Researcher: A lone cysteine sits in a loop at this site on our target, GMP synthase from a Cloacimonadota bacterium.

The target sequence is: MLTDEFDWLELLGEWLRYFAKKHVPILGICFGHQIIAHAWGGKVLDNPNGIEVGTKQIDFRKEVKNDQLLKEYYPVINAQVSHVQSVITLPEDTIVLASSKQEPYQAFRIGENIWGLQFHPEFNADIIKKLIVSKDKKYPGKIDVDRLLAEVKETPESYSILRKFGEIVTSNS

The starting minibinder, of 66 residues, is: MDVQKAIKEVLKMAKLEDNDYGLIIDPRKIDGKKYFYIIFIDKDDGTKYIFRVDEKQNVKLLAKIN

Predicted starting complex, target first:
């Protein structure tokens, strides 16, 4: 039942909020970014700007210069992106760190140690090419597959975010 | 603890190249030992995977919940 799935997400939210009070660093990626936003009172709906998939430019706000995870990526990187839903309303305690043309909340932080990334730092170019094709099959006529495939490139700066998070985890332990 | 290496292993174990998913990375200290948990959530079918990574970089699947 959807009720059982809903209860699991609410329990996960309670778990995340508990460890946030303990200053444990937490990173949510894609659906994880959306779950974190929801757990702190945000709202997730279909992206009003449509499906975002492919290699995209991520523009960092000046606020990122004070962020322990993301400060070195100012002002811009490329990242692999694949999502249909978006955080539409952020929680009140949220600091927006980055955006793309189609997504105003590509990165955010809650408090000092809880990050959400809508983009996928763990993806490489091969993965995103497969996802572009898959999204076209699932949502026919919604994306320009040939253009998106032509724009794919490697995103090593985005990938390095995972190493930076690992460094934060190690030092906060 | 190498988060990049751990996520790479998780992605191989989940074999979910075509599905929308999310990750939550949740470090913990239990009985003086450091772990981090990777919660992998397949958005398309709702399956959740809970992985634990220890200080020696061993990745263990703890649960697969449909």
């Amino acid at each position: 039942m959807l009720t059982d799935e809903f209860d699991w997400l609410e329990l996960l939210g309670e778990w995340l909020r508990y460890f946030a009070k303990k200053h444990v660093p937490i990173l949510g990626i894609c659906f994880g970014h959306q779950i974190i936003a929801h757990a702190w009172g945000g709202k997730v709906l279909d992206n009003p700007n449509g499906i975002e998939v492919g290699t995209k430019q991520i523009d960092f706000r000046k606020e990122v210069k004070n962020d322990q995870l993301l400060k070195e990526y100012y002002p811009v990187i490329n990242a692999q992106v694949s999502h249909v839903q978006s955080v539409i309303t952020l929680p009140e305690d949220t600091i927006v760190l980055a955006s793309s043309k189609q997504e105003p909340y590509q990165a955010f932080r809650i408090g000092e140690n809880i990050w959400g990334l809508q983009f996928h730092p763990e993806f490489n170019a091969d993965i995103i090419k497969k996802l572009i094709v898959s999204k076209d099959k699932k949502y026919p006529g919604k994306i320009d597959v040939d253009r998106l495939l032509a724009e794919v490139k490697e995103t090593p700066e985005s990938y390095s975010i995972l190493r930076k998070f690992g460094e934060i985890v190690t030092s906060n332990s | 603890m190498d988060v990049q290496k751990a996520i790479k292993e998780v992605l191989k174990m989940a074999k979910l190249e075509d599905n929308d998913y999310g990750l939550i990375i949740d470090p913990r200290k239990i009985d003086g030992k450091k772990y981090f948990y990777i919660i992998f959530i397949d958005k398309d079918d709702g399956t959740k995977y809970i992985f634990r990574v220890d200080e020696k970089q061993n990745v263990k699947l703890l649960a697969k919940i449909n």

How are substitutions judged?

Modeller: Each trial modifies the best design so far, called the reference, and is compared with it. All structures and binding effects here are computed, not measured.

Researcher: What does I41G do in the binder's second strand?

Modeller: It is predicted to diminish binding greatly. The isoleucine rests against target F31, and with glycine the binder has no reliable placement. Losing that hydrophobic contact, loosening the strand, or both could be responsible.

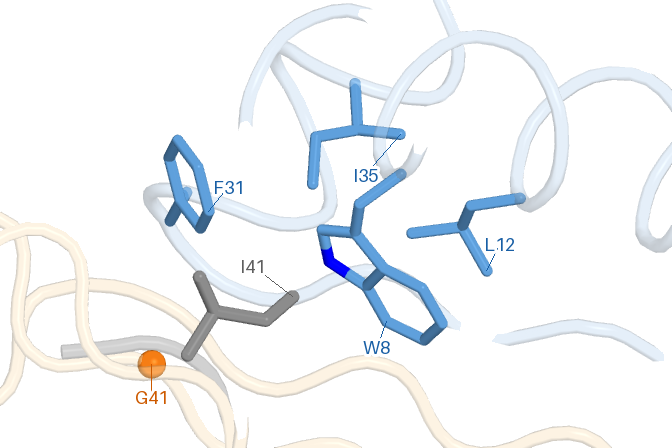
I41G near target W8, L12, F31 and I35, with the old side chain gray, the new one orange and target residues blue. Here and below, any dashes link polar atoms that lie close in one sampled model; only those that persist from model to model count as bonds in the text.

Researcher: And K8Q in the first helix, with R28E in the first strand?

Modeller: Predicted binding is much weaker. Binder K8 only grazes target Y159, while glutamine hydrogen-bonds to the backbone of target E122. Binder R28 lies against target W15 and F19, but glutamate keeps only F19. Aromatic faces may prefer a cation, though neither substitution is isolated.

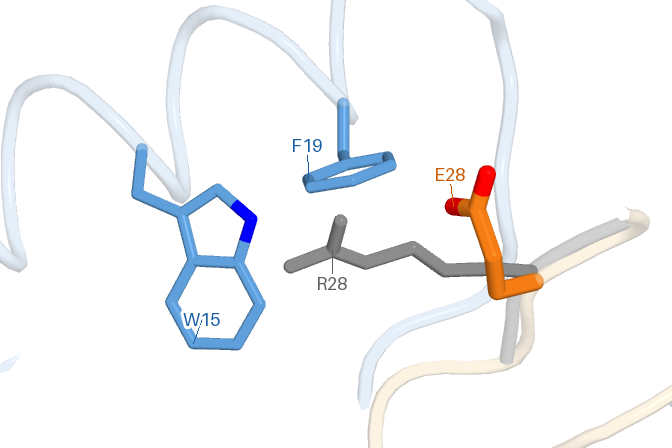
R28E beside target W15 and F19.

Researcher: What about D20I in a loop, with K34N in the second strand?

Modeller: A large predicted loss. In the reference, binder D20 forms a salt bridge with target K135, and binder K34 touches target S173. The variant cannot be placed with confidence, perhaps partly because isoleucine offers that lysine no polar partner.

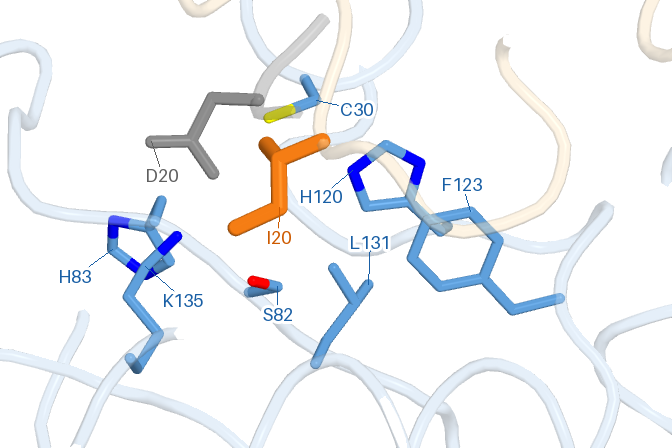
D20I, overlaid on the reference pose, near target C30, F123, L131 and K135.

Researcher: How do V3F and Q4V fare in the first helix?

Modeller: The variant is far less likely to bind, by the model. Binder V3 fits against target L162 and G166, while binder Q4 hydrogen-bonds to the backbone of target Y159. No dependable pose remains. Phenylalanine may be too bulky, and valine's side chain cannot make that bond.

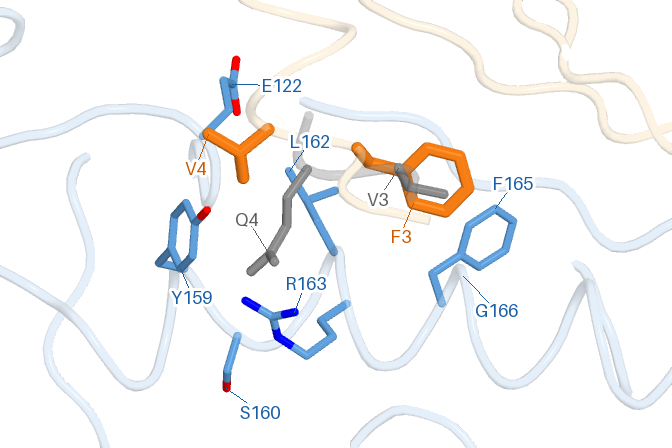
V3F and Q4V near target Y159, L162, R163 and G166.

Researcher: Take I7L in that helix, with L23S in the first strand.

Modeller: That is a much poorer predicted binder. Binder I7 contacts target E122 and L162, and binder L23 meets target I29 through both backbone and side chain. The variant's placement is uncertain, possibly because serine strips nonpolar cover from the paired backbones.

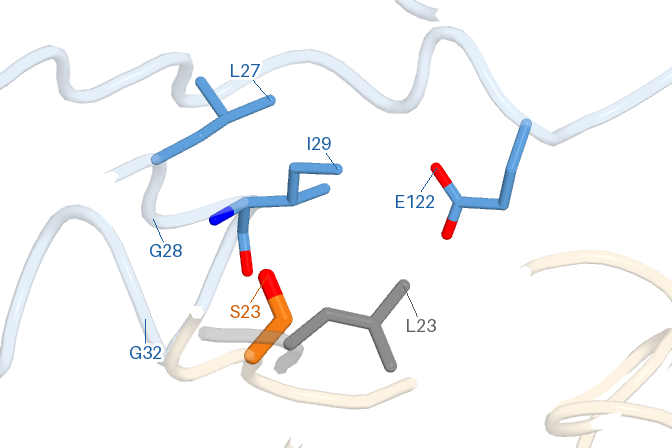
L23S, overlaid on the reference pose, near target L27, I29 and E122.

Researcher: What does I7A do alone?

Modeller: It is predicted to diminish binding sharply. Alanine scarcely reaches target E122 and L162, both of which isoleucine contacts. This suggests the helix needs a larger side chain here to fill the gap.

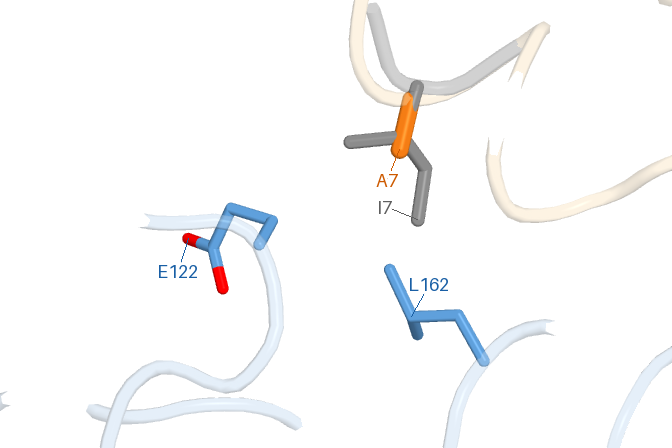
I7A beside target E122 and L162.

Researcher: And P27Y in the first strand, with K48V in the third?

Modeller: Predicted binding is weaker. Binder P27 nestles against target V24, P25 and V169, while binder K48 forms a salt bridge with target E5 and leans on target W8. Neither replacement holds a lasting contact, and the binder shifts. Either substitution could be the cause.

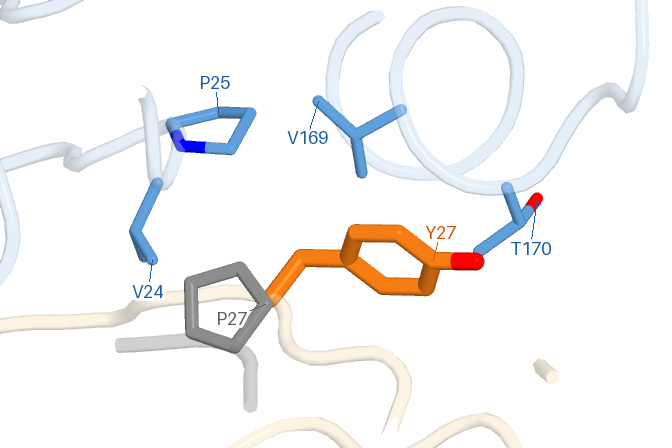
P27Y near target V24, P25, V169 and T170.

Researcher: What of the loop substitutions D20S and K43V?

Modeller: They bring a large predicted loss. Serine trades the salt bridge to target K135 for a hydrogen bond. Valine still touches target F31 but lacks the lysine's hydrogen bonds to target Q34 and Q85. Both polar changes plausibly contribute.

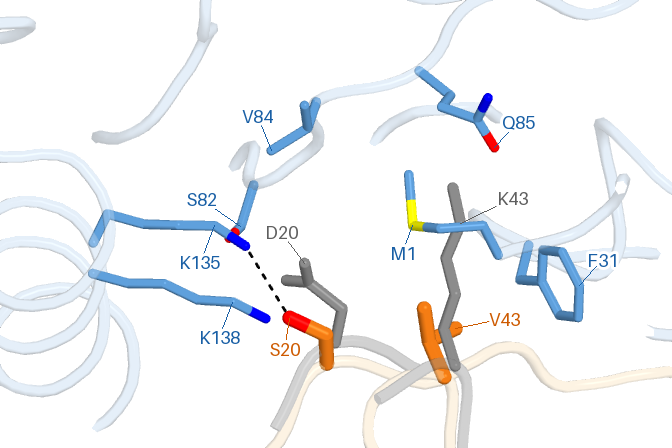
D20S and K43V near target F31, Q85 and K135.

Researcher: How about I30E in the first strand, with T47I in the third?

Modeller: The pair is predicted to boost binding, and both enter the reference. Neither position has a persistent target contact before or after, so direct contacts do not explain it. Elsewhere, binder P27 gains target F165, and binder I65 gains target W8.

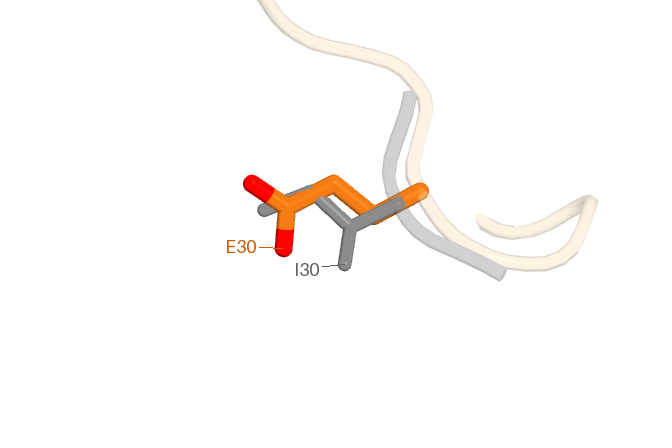
I30E, with no target residue close enough to draw.

Researcher: What does P27V do?

Modeller: Predicted binding is stronger, and valine is carried forward. It keeps proline's contact with target F165 and adds a backbone hydrogen bond to target P25. Proline has no backbone NH to donate, so replacing it probably lets the strand pairing extend.

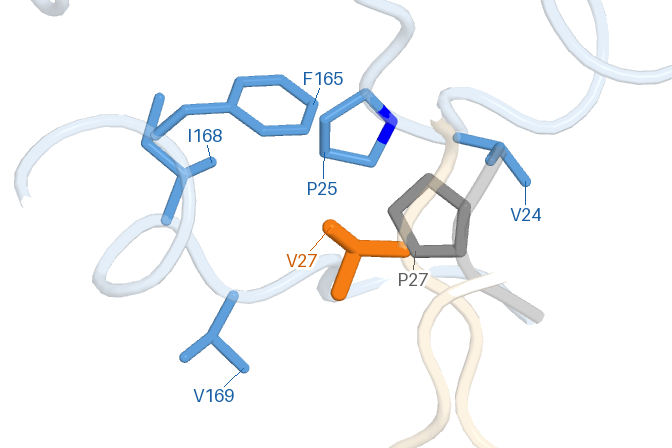
P27V near target V24, P25, F165 and V169.

Researcher: And D26H with K29E, along the same strand?

Modeller: That variant is much less likely to bind, by the model. The binder adopts a different pose: where aspartate touches target V24 and I26, histidine meets target I29 and E122. Binder K29 brushes target V169 and T170, whereas glutamate finds no stable partner. The two effects cannot be separated here.

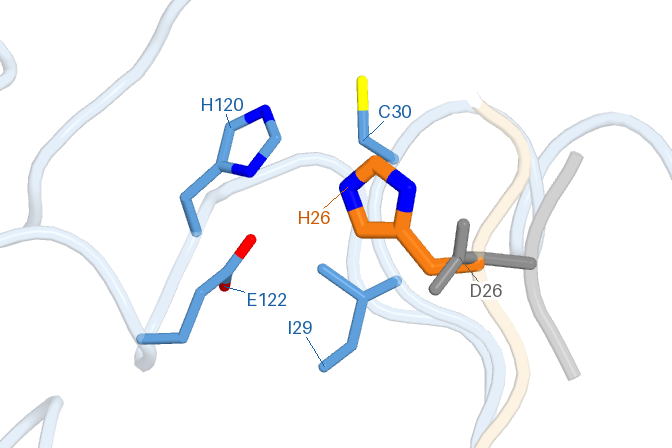
D26H, with the reference overlaid on the new pose, near target I29, C30, H120 and E122.

Researcher: What about V3L with K29L?

Modeller: Predicted binding is far weaker. The binder sits differently, its position 3 leaving target L162 for target E14 and W15, while its position 29 loses even its glancing contacts. Added hydrophobic surface may encourage a competing arrangement.

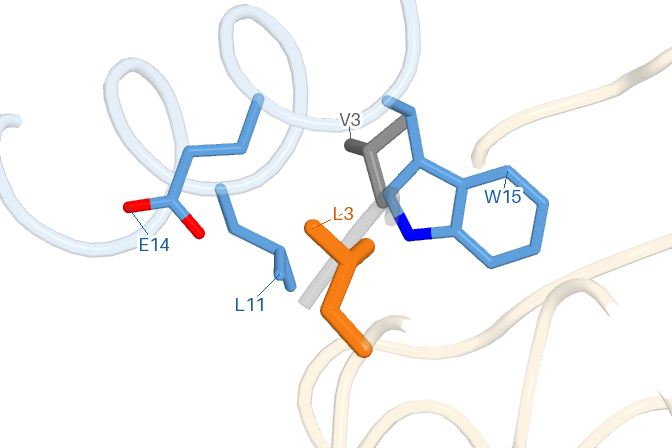
V3L, with the reference overlaid on the new pose, near target L11, E14 and W15.

Researcher: How do L23Y and R28K fare?

Modeller: They make a much poorer predicted binder. Tyrosine keeps the pairing with target I29 and adds a hydrogen bond to target E122, while lysine retains target F19 but loses target V24. Binder V27 also loses its backbone bond to target P25, so fraying at that end may outweigh the new bond.

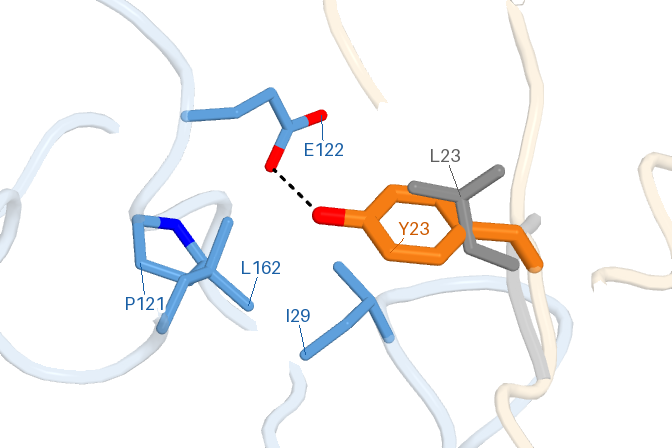
L23Y near target I29, P121, E122 and L162.

Researcher: And D26H with V27Y?

Modeller: A predicted gain, and both join the reference. Histidine keeps target V24 and I26 and adds target W15. Tyrosine preserves the backbone bond to target P25 and exchanges target F165 for V169, T170 and S173, hydrogen-bonding to the serine. The rings seem to cover more surface. Each appears in an earlier predicted loss, so their value probably depends on the surrounding sequence.

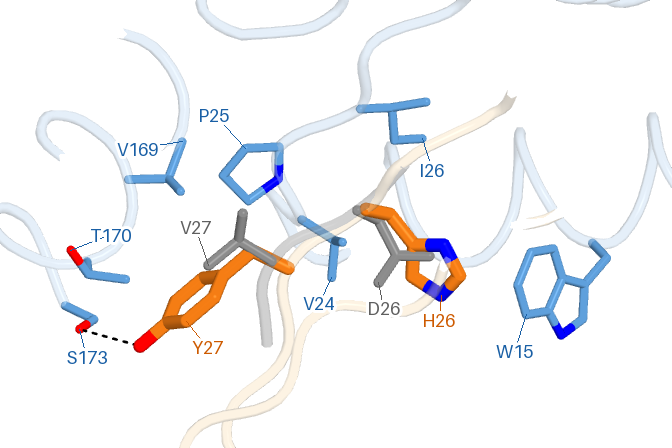
D26H and V27Y near target W15, P25, V169, T170 and S173.

Researcher: What follows from I25N in the first strand, with K34S?

Modeller: The pair is predicted to diminish binding. Asparagine keeps the backbone pairing with target L27 and adds a hydrogen bond there, but gives up isoleucine's packing against target L27 and F165. Serine loses only faint contacts with target T170 and S173, so the lost hydrophobic packing seems the likelier cause.

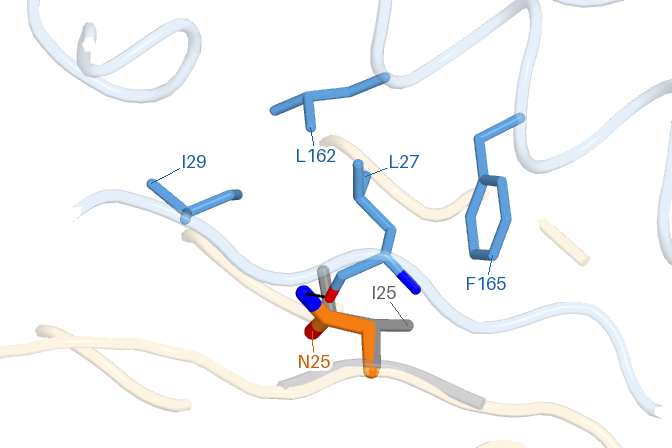
I25N near target L27, I29, L162 and F165.

Researcher: Take Y21L in the first strand, with F36N in the second.

Modeller: Predicted binding is much weaker. Binder Y21 lies against target H120 and F123 and hydrogen-bonds to target E122, while binder F36 covers target F165, G166, V169 and T170. Without the two rings no convincing pose emerges, suggesting that at least one is an anchor.

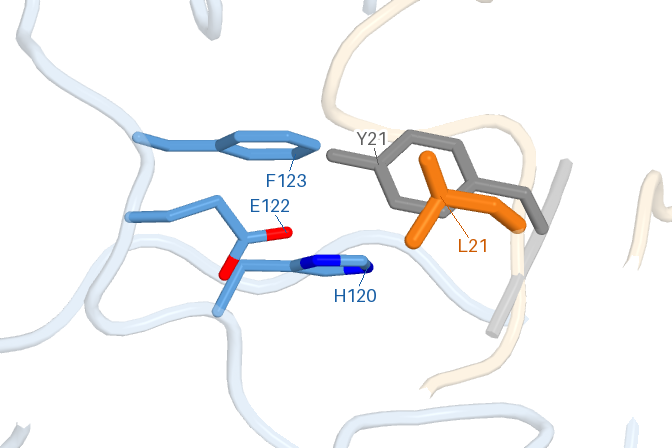
Y21L, overlaid on the reference pose, near target H120, E122 and F123.

Researcher: What does K29E do alone?

Modeller: Predicted binding is essentially unchanged, so the reference keeps lysine. Either side chain only skims target S173, and binder Y27 losing that serine has little apparent cost. This charge reversal is tolerated here, although its earlier pairing with D26H, beside binder V27, is not.

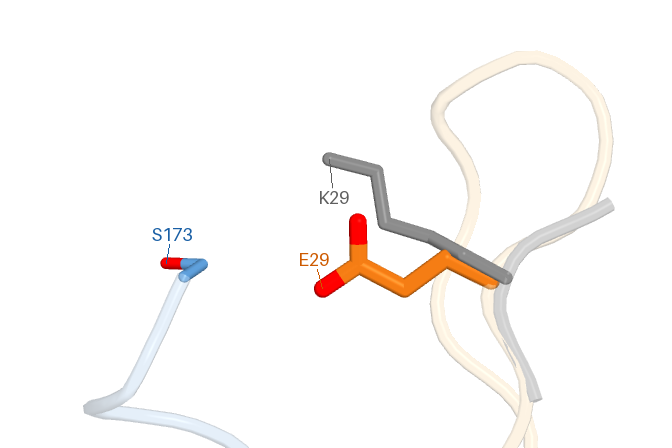
K29E beside target S173.

Researcher: Which design is best overall?

Modeller: The one carrying D26H, P27Y (by way of valine), I30E and T47I. It is a far better predicted binder than the start, with a confidently modelled interface.

Its sequence is: MDVQKAIKEVLKMAKLEDNDYGLIIHYRKEDGKKYFYIIFIDKDDGIKYIFRVDEKQNVKLLAKIN

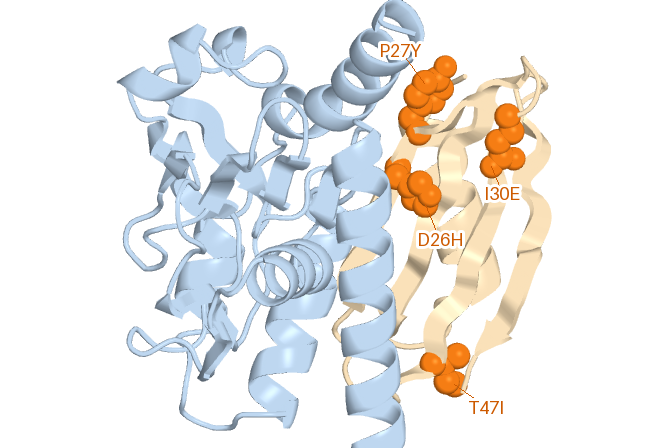
The whole final complex, with the target pale blue, the binder pale orange and side chains that differ from the start as orange spheres.

Researcher: So what does this target want from a binder?

Modeller: The predictions favor a strand whose positions 23, 25 and 27 pair with the backbone of target I29, L27 and P25. That suggests nonpolar side chains at binder 23 and 25 and an available backbone NH at 27, where tyrosine does well alongside histidine at 26.

Around that strand, they favor hydrophobic bulk at binder I7, against target L162, and at binder I41, against target F31, each supported by a single substitution. Paired substitutions point less firmly to aromatic rings at binder 21 and 36, arginine at 28, aspartate at 20 for target K135, and lysine at 43 for target Q34 and Q85. Binder E30 and I47 are favored together, apparently indirectly.

The predictions argue against shrinking the hydrophobic anchors, making them polar, or enlarging binder V3. An extra hydrogen bond is no assurance of a predicted gain when packing or strand pairing is lost with it.